# Reading a minibinder's interface with ribosomal protein uL24c

The starting design is a helical minibinder of 83 residues that lays its second and third helices against the strands and loops of its target, large ribosomal subunit protein uL24c from Pyropia yezoensis. All structures and outcomes here are computed, so they are plausible predictions that no experiment has checked.

Target sequence: MKGPSKTTKNNTKIKLKKGDLVQVISGSDKTKTGEIIAIIYKTNKVIVKGINLKVKHKKPQQEGETGEIIKFEAPIHTSNVMLFSEQNNIASRSSVIINDKGQKIRKLKKTGELIK

Starting design: DKEIERYAKKLLRKYRKKVRKLMKEKGKSLSEDEFYDYMYKFYMEILKEFKRKYPNLSEKILKKWKEFLRINLQIIFNFLREQ

The two are predicted to dock like this:
């Protein structure tokens, strides 16, 4: 019976969802905020709009052409972000609660805000 | 507007297949620079096809669809690399 063993500390359940507003809490983008546009569950990473940008330029194809600048968001590990309350201007951890309809929702610990 | 979305999604499905093939053939050997070079190349190809289909969109509407295509292609690349 394999199901009951719970010896590993590294539980990989990600509480973040596409559309969540998060703040970066470490690294060169620290304090910046953005919306999660994708979650990569296999590696516990998220892609956050406007964060961890990789810049590419269009190479001129003809003489006289100017390049365009295209920016791509590289994934960052979920440990580097935290849910952000825009109303209270603060990053917060969350807990899962069950509402009156039996649905699991998330509650920001610092503000009490409910988010799906 | 829904017709344009359908065509944009069709382009993304076409390029998802191309990205999957790229990752199968080269995924482990791609440097980070090469990875984003391919992403840029495919994005410009998609944009060229999209503009050919819809050459008369206003700048505001075109900007919306450029962003849609960019974000979704980026998601496709990162998701398939991590498979």
């Amino acid at each position: 019976m394999k199901g009951p063993s719970k010896t590993t500390k590294n539980n990989t359940k990600i509480k973040l969802k596409k559309g969540d507003l998060v703040q970066v809490i470490s690294g060169s983008d620290k304090t910046k905020t953005g919306e999660i546009i994708a979650i990569i569950y296999k590696t516990n990473k998220v892609i956050v709009k406007g964060i961890n940008l990789k810049v590419k330029h269009k190479k001129p194809q003809q003489e006289g052409e100017t390049g365009e600048i295209i920016k791509f968001e590289a994934p960052i590990h979920t440990s580097n972000v935290m849910l952000f309350s825009e109303q209270n201007n603060i990053a917060s951890r969350s807990s899962v609660i069950i509402n009156d309809k039996g649905q699991k929702i998330r509650k920001l610990k610092k503000t009490g805000e409910l988010i799906k | 507007d829904k017709e344009i979305e359908r065509y944009a999604k069709k382009l993304l499905r076409k390029y998802r297949k191309k990205v999957r093939k790229l990752m199968k053939e080269k995924g482990k050997s791609l440097s980070e620079d090469e990875f984003y070079d391919y992403m840029y190349k495919f994005y410009m190809e998609i944009l060229k096809e999209f503009k050919r289909k819809y050459p008369n969109l206003s700048e505001k509407i075109l900007k919306k669809w450029k962003e849609f295509l960019r974000i979704n292609l980026q998601i496709i690349f990162n998701f398939l690399r991590e498979q």

On binder helix 2, Tyr36, Met39, Tyr40 and Tyr43 cover a patch that includes target Lys56, Ile70 and Phe72. On helix 3, Arg70 and Gln74 hydrogen-bond to the target's backbone, while the binder's tail reaches target Ile40 and Lys42. Each variant makes swaps in the binder and is compared with the baseline, the best design so far.

## 1. What does lysine in place of Phe79 do?

Prediction: The modelled interaction is essentially unchanged, and the baseline stays.

Phe79, on helix 3, has no consistent target contact, and lysine only grazes target Ile39. The position probably lies too far outside the interface to matter much.

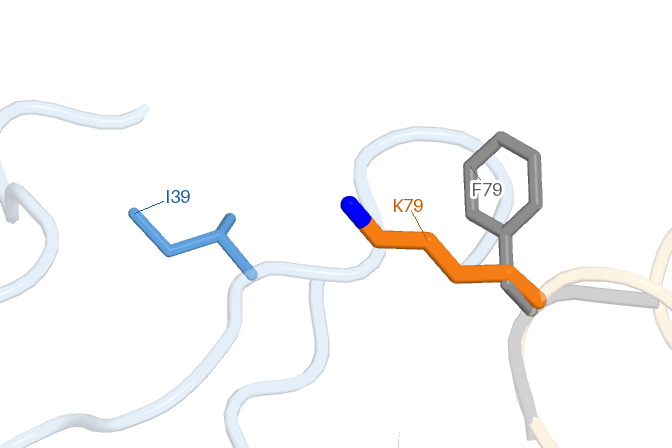
Lysine (orange) in place of binder Phe79 (gray), with target Ile39 (blue). Each close-up shows one of several predicted models, with close polar atoms joined by dashes; a bond that most other predictions lack is treated as absent in the text.

## 2. What about leucines in place of Asp33 and Tyr43?

Prediction: The pair is expected to hurt and is dropped.

Both sit on helix 2. Position 33 skims target Lys56 either way, but position 43 shifts from target Ile70 to Phe72, and binder Tyr36 loses target Lys56. Uncovering Ile70 may be the cost, though the two swaps cannot be separated here.

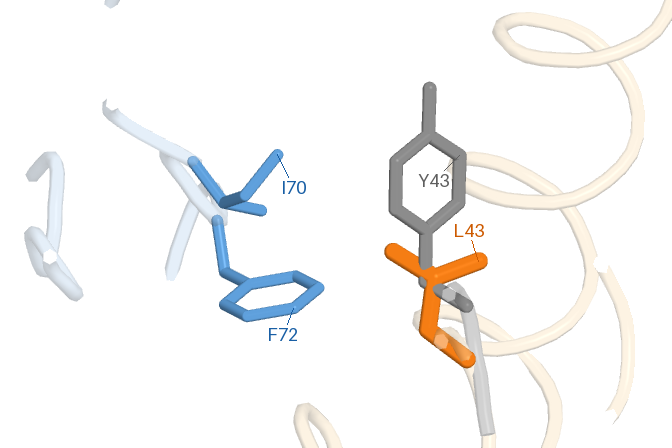
Leucine in place of binder Tyr43, with target Ile70 and Phe72.

## 3. How does glutamine in place of Glu32 fare?

Prediction: The swap is computed to be unfavorable, so Glu32 stays.

This helix 2 glutamate brushes target Lys54, whereas glutamine has no lasting contact. So faint a touch explains little, although the negative charge may attract the lysine-rich target from a distance.

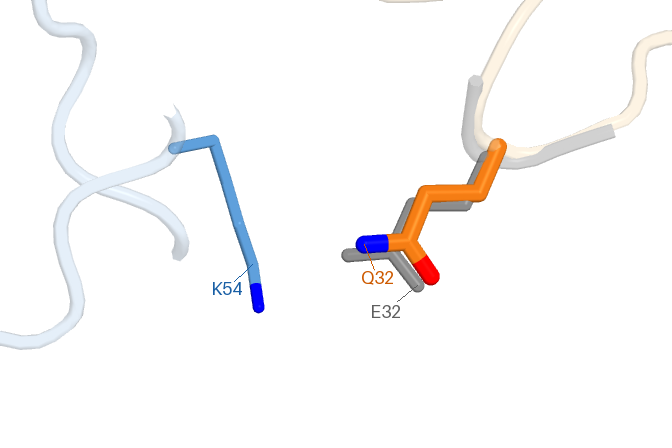
Glutamine in place of binder Glu32, with target Lys54.

## 4. What happens with isoleucine in place of Tyr36?

Prediction: The modelled interaction gets much weaker, and Tyr36 is retained.

The tyrosine spans target Lys54, Lys56, Phe72 and Ala74, while isoleucine reaches only the lysines. Contacts also rearrange along helix 3. A broad ring seems necessary to bridge the lysine stems and the nonpolar surface beside them.

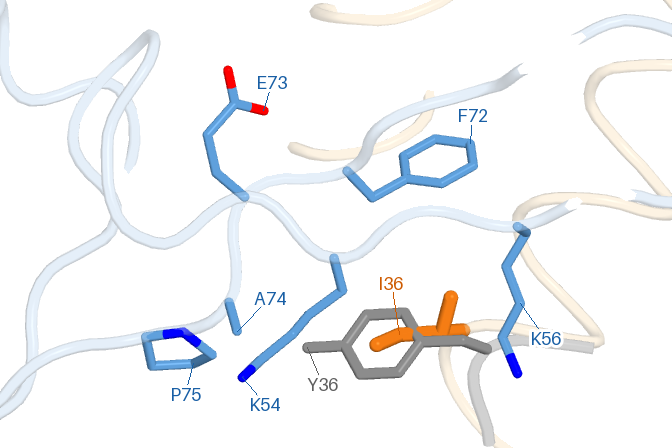
Isoleucine in place of binder Tyr36, with target Lys54, Lys56, Phe72 and Ala74.

## 5. And isoleucine in place of Tyr43?

Prediction: This swap is expected to hurt badly and is discarded.

Like leucine, isoleucine trades target Ile70 for Phe72. Binder Arg70 also loses its contact with that phenylalanine. The shorter, branched side chain probably cannot reproduce tyrosine's reach.

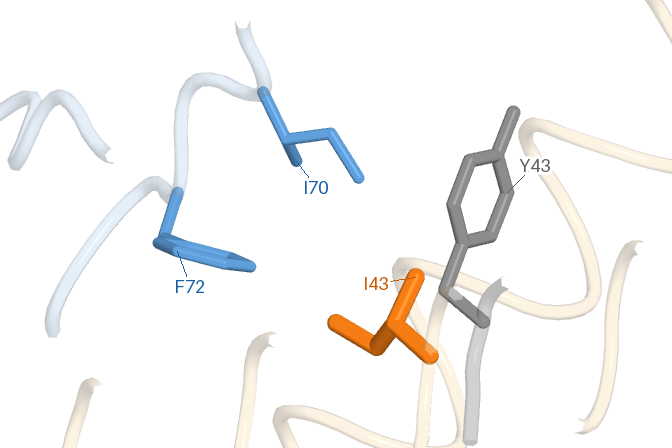
Isoleucine in place of binder Tyr43, with target Ile70 and Phe72.

## 6. What does phenylalanine in place of Arg70 change?

Prediction: It is computed to be highly unfavorable, and the baseline stands.

Arginine hydrogen-bonds to the backbone of target Lys71, rests against Phe72 and forms a salt bridge with Glu73. The variant cannot be placed reliably on the target, plausibly because phenylalanine can supply neither polar interaction.

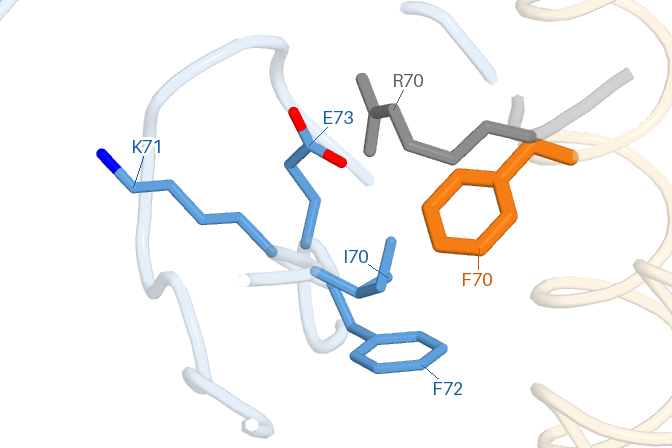
Phenylalanine in place of binder Arg70, with target Lys71, Phe72 and Glu73.

## 7. What about glutamate in place of Tyr43, with glutamine in place of Asn78?

Prediction: Together they make the modelled interaction far weaker, and neither is kept.

In the baseline, Tyr43 covers target Ile70, and Asn78 on helix 3 meets target Ile40, Ile47 and Pro75. The variant's placement is too uncertain to read new contacts. A charge beside Ile70 could be costly, but either swap may be responsible.

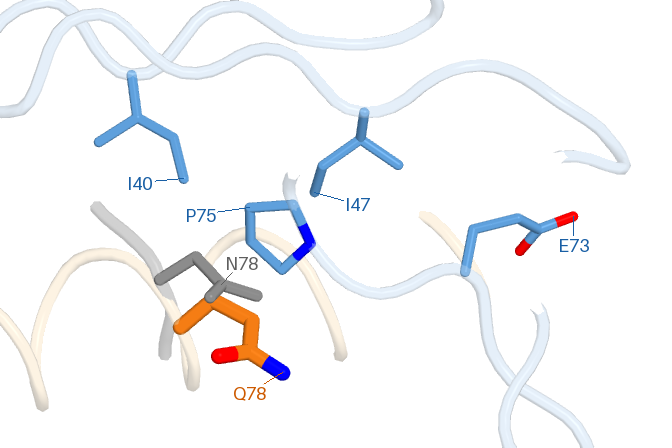
Glutamine in place of binder Asn78, with target Ile40, Ile47 and Pro75.

## 8. How does valine in place of Gln74 fare?

Prediction: The swap is computed to be favorable, and Val74 joins the baseline.

Glutamine touches target Phe72 and hydrogen-bonds to both the backbone and side chain of Glu73. Valine gives up those bonds and nestles against target Ile47, Phe72 and Glu73, while binder Tyr40 and Tyr43 gain contact with Phe72. A compact nonpolar fit appears to be worth more here than hydrogen bonds, which must compete with water.

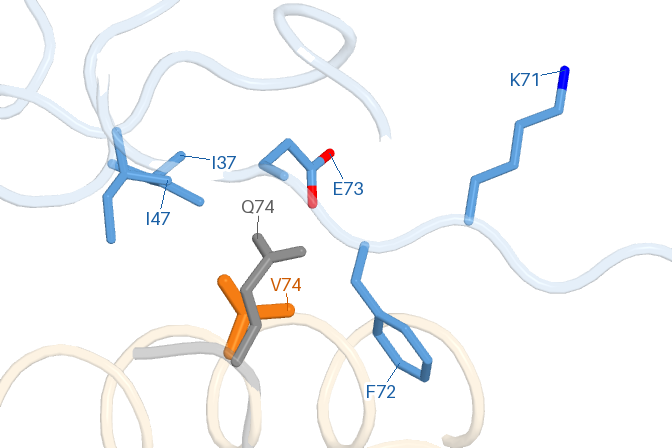
Valine in place of binder Gln74, with target Ile47, Phe72 and Glu73.

## 9. What happens with leucine in place of Arg70?

Prediction: Leucine is expected to hurt greatly, so Arg70 remains.

As with phenylalanine, no dependable arrangement of the complex emerges. Two differently shaped nonpolar residues now give the same result, suggesting that arginine's bonds to the target's Lys71 backbone and Glu73 side chain are what matter.

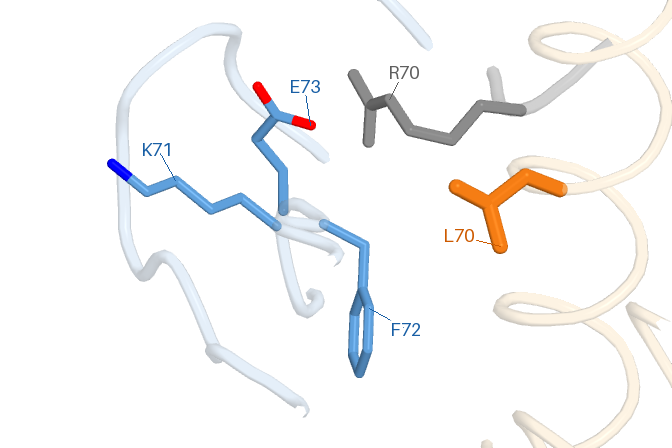
Leucine in place of binder Arg70, with target Lys71, Phe72 and Glu73.

## 10. What does lysine in place of Asn78 do?

Prediction: The modelled interaction weakens sharply, and the swap is set aside.

Asn78 lies against target Ile47 and Pro75 in this baseline. With lysine, the binder's position becomes uncertain. A long, charged side chain is probably a poor match for those nonpolar neighbours.

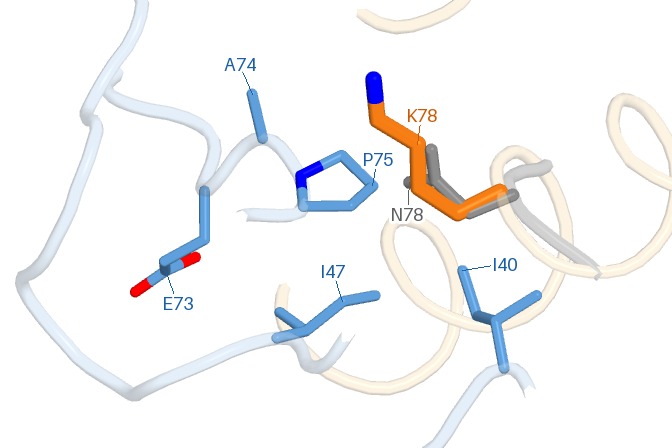
Lysine in place of binder Asn78, with target Ile47 and Pro75.

## 11. And lysine in place of Tyr43?

Prediction: This variant is computed to be unfavorable, leaving the baseline as it is.

Tyrosine now touches both target Ile70 and Phe72, but lysine keeps only Phe72. Binder Tyr40 gains a hydrogen bond to target Glu68 while losing Lys56, and binder Arg70 loses target Phe72. Missing Ile70 is the common thread with leucine and isoleucine, and a likely cause.

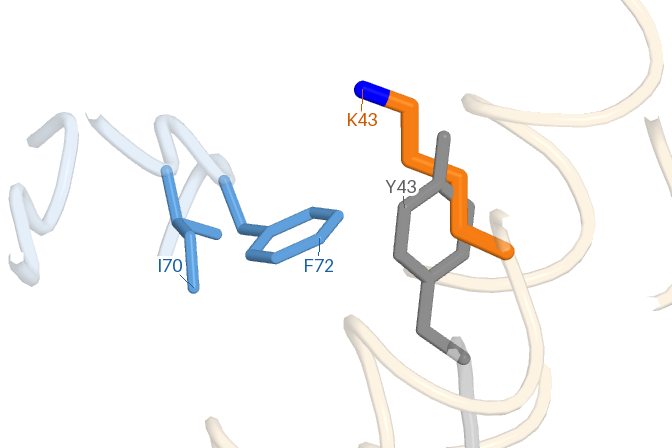
Lysine in place of binder Tyr43, with target Ile70 and Phe72.

## 12. What does tyrosine in place of Asp33 change?

Prediction: The swap is computed to be roughly neutral and is not adopted.

Either residue makes only glancing contact with target Lys56. The larger ring apparently finds nothing more to cover at this edge.

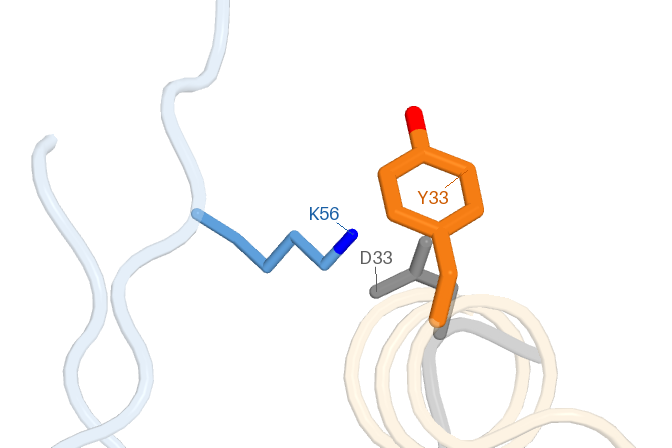
Tyrosine in place of binder Asp33, with target Lys56.

## 13. What about leucine in place of Tyr40, with lysine in place of Ile61?

Prediction: The pair is expected to help, and both swaps enter the baseline.

Leucine keeps tyrosine's contacts with target Lys56, Ile70 and Phe72 but releases Lys58. Binder Met44, a turn along helix 2, now settles against target Lys58 and Ile70, perhaps using the freed space. Position 61, on helix 3, has no regular target contact before or after, but neither swap is tested alone, so the credit stays with the pair.

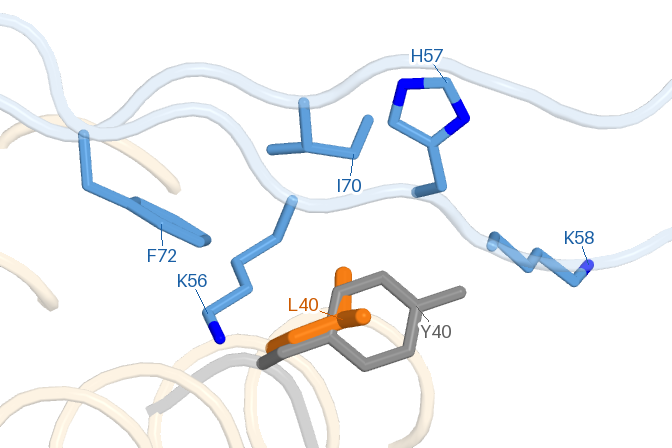
Leucine in place of binder Tyr40, with target Lys56, Lys58, Ile70 and Phe72.

## 14. How does histidine in place of Asn78 fare?

Prediction: The modelled interaction holds about level, so Asn78 stays.

Histidine preserves the contacts with target Ile47 and Pro75, adds Ala74 and hydrogen-bonds to the Glu73 backbone. These additions bring no clear gain. Being mostly uncharged may explain why it is tolerated where lysine is not.

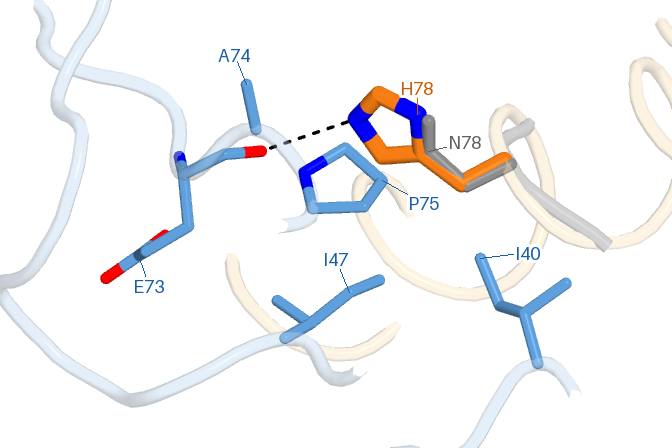
Histidine in place of binder Asn78, with target Ile47, Glu73, Ala74 and Pro75.

## 15. What happens with alanine in place of Glu82?

Prediction: The modelled interaction gets stronger, and Ala82 is carried forward.

At the end of helix 3, Glu82 leans on target Ile40 and makes a backbone hydrogen bond to Lys42. Alanine only brushes target Ile40, Lys42 and Thr43, so the contacts do not explain the gain. Alanine's preference for helices is one possible contributor.

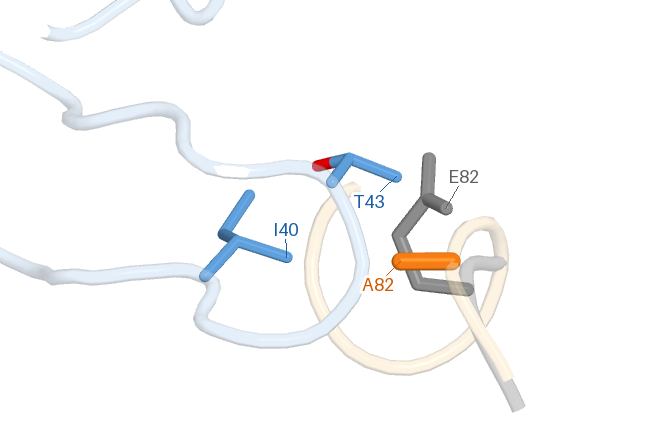
Alanine in place of binder Glu82, with target Ile40 and Thr43.

## 16. What does glutamate in place of Val74 do?

Prediction: Glutamate is expected to hurt, and Val74 remains.

It still touches target Phe72 and Glu73 and adds hydrogen bonds to the backbone of Glu73 and Ala74. However, it loses target Ile47 and brings a negative charge close to that of Glu73. Binder Tyr43 and Ile71 also lose target Phe72 and Lys49, respectively. Repulsion and poorer packing probably outweigh the new bonds.

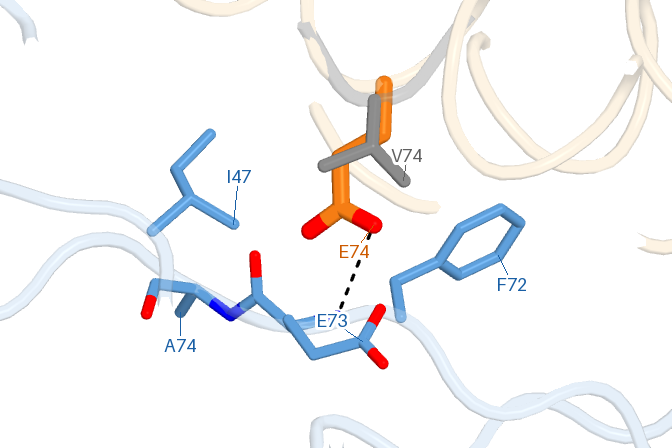
Glutamate in place of binder Val74, with target Ile47, Phe72, Glu73 and Ala74.

## The final design and what this target wants

The best design carries leucine in place of Tyr40, lysine in place of Ile61, valine in place of Gln74 and alanine in place of Glu82. It is computed to be far more favorable than the start, with a confidently predicted interface.

Final design: DKEIERYAKKLLRKYRKKVRKLMKEKGKSLSEDEFYDYMLKFYMEILKEFKRKYPNLSEKKLKKWKEFLRINLVIIFNFLRAQ

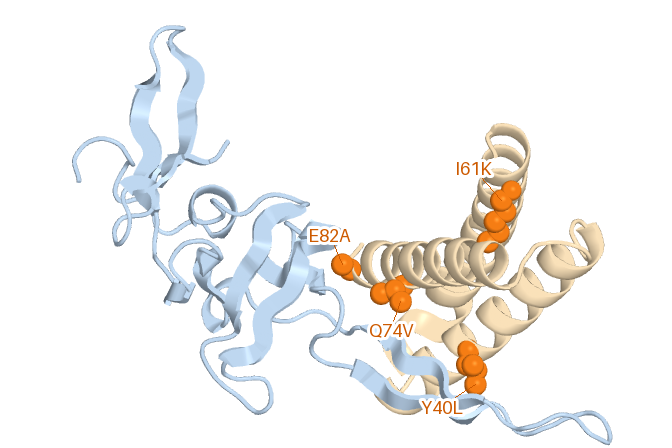
The final complex, with the target in pale blue, the binder in pale orange and side chains that differ from the start as orange spheres.

The predictions favor a binder that surrounds target Ile70 and Phe72 with aromatic and nonpolar side chains. On helix 2, that means tyrosines at 36 and 43, accompanied by Met39, Leu40 and Met44. On helix 3, they favor arginine at 70 for the target's Lys71 backbone and Glu73, compact valine at 74 against target Ile47, and asparagine or histidine at 78. Alanine suits position 82. Around this core, binder Asp33 and Asp37 form salt bridges with target Lys56, binder Lys66 with target Glu68, and binder Glu67 with target Lys49.

The predictions argue against removing the binder's rings at 36 or 43, neutralizing Glu32, or introducing a nonpolar residue at 70, a negative charge at 74 or lysine at 78.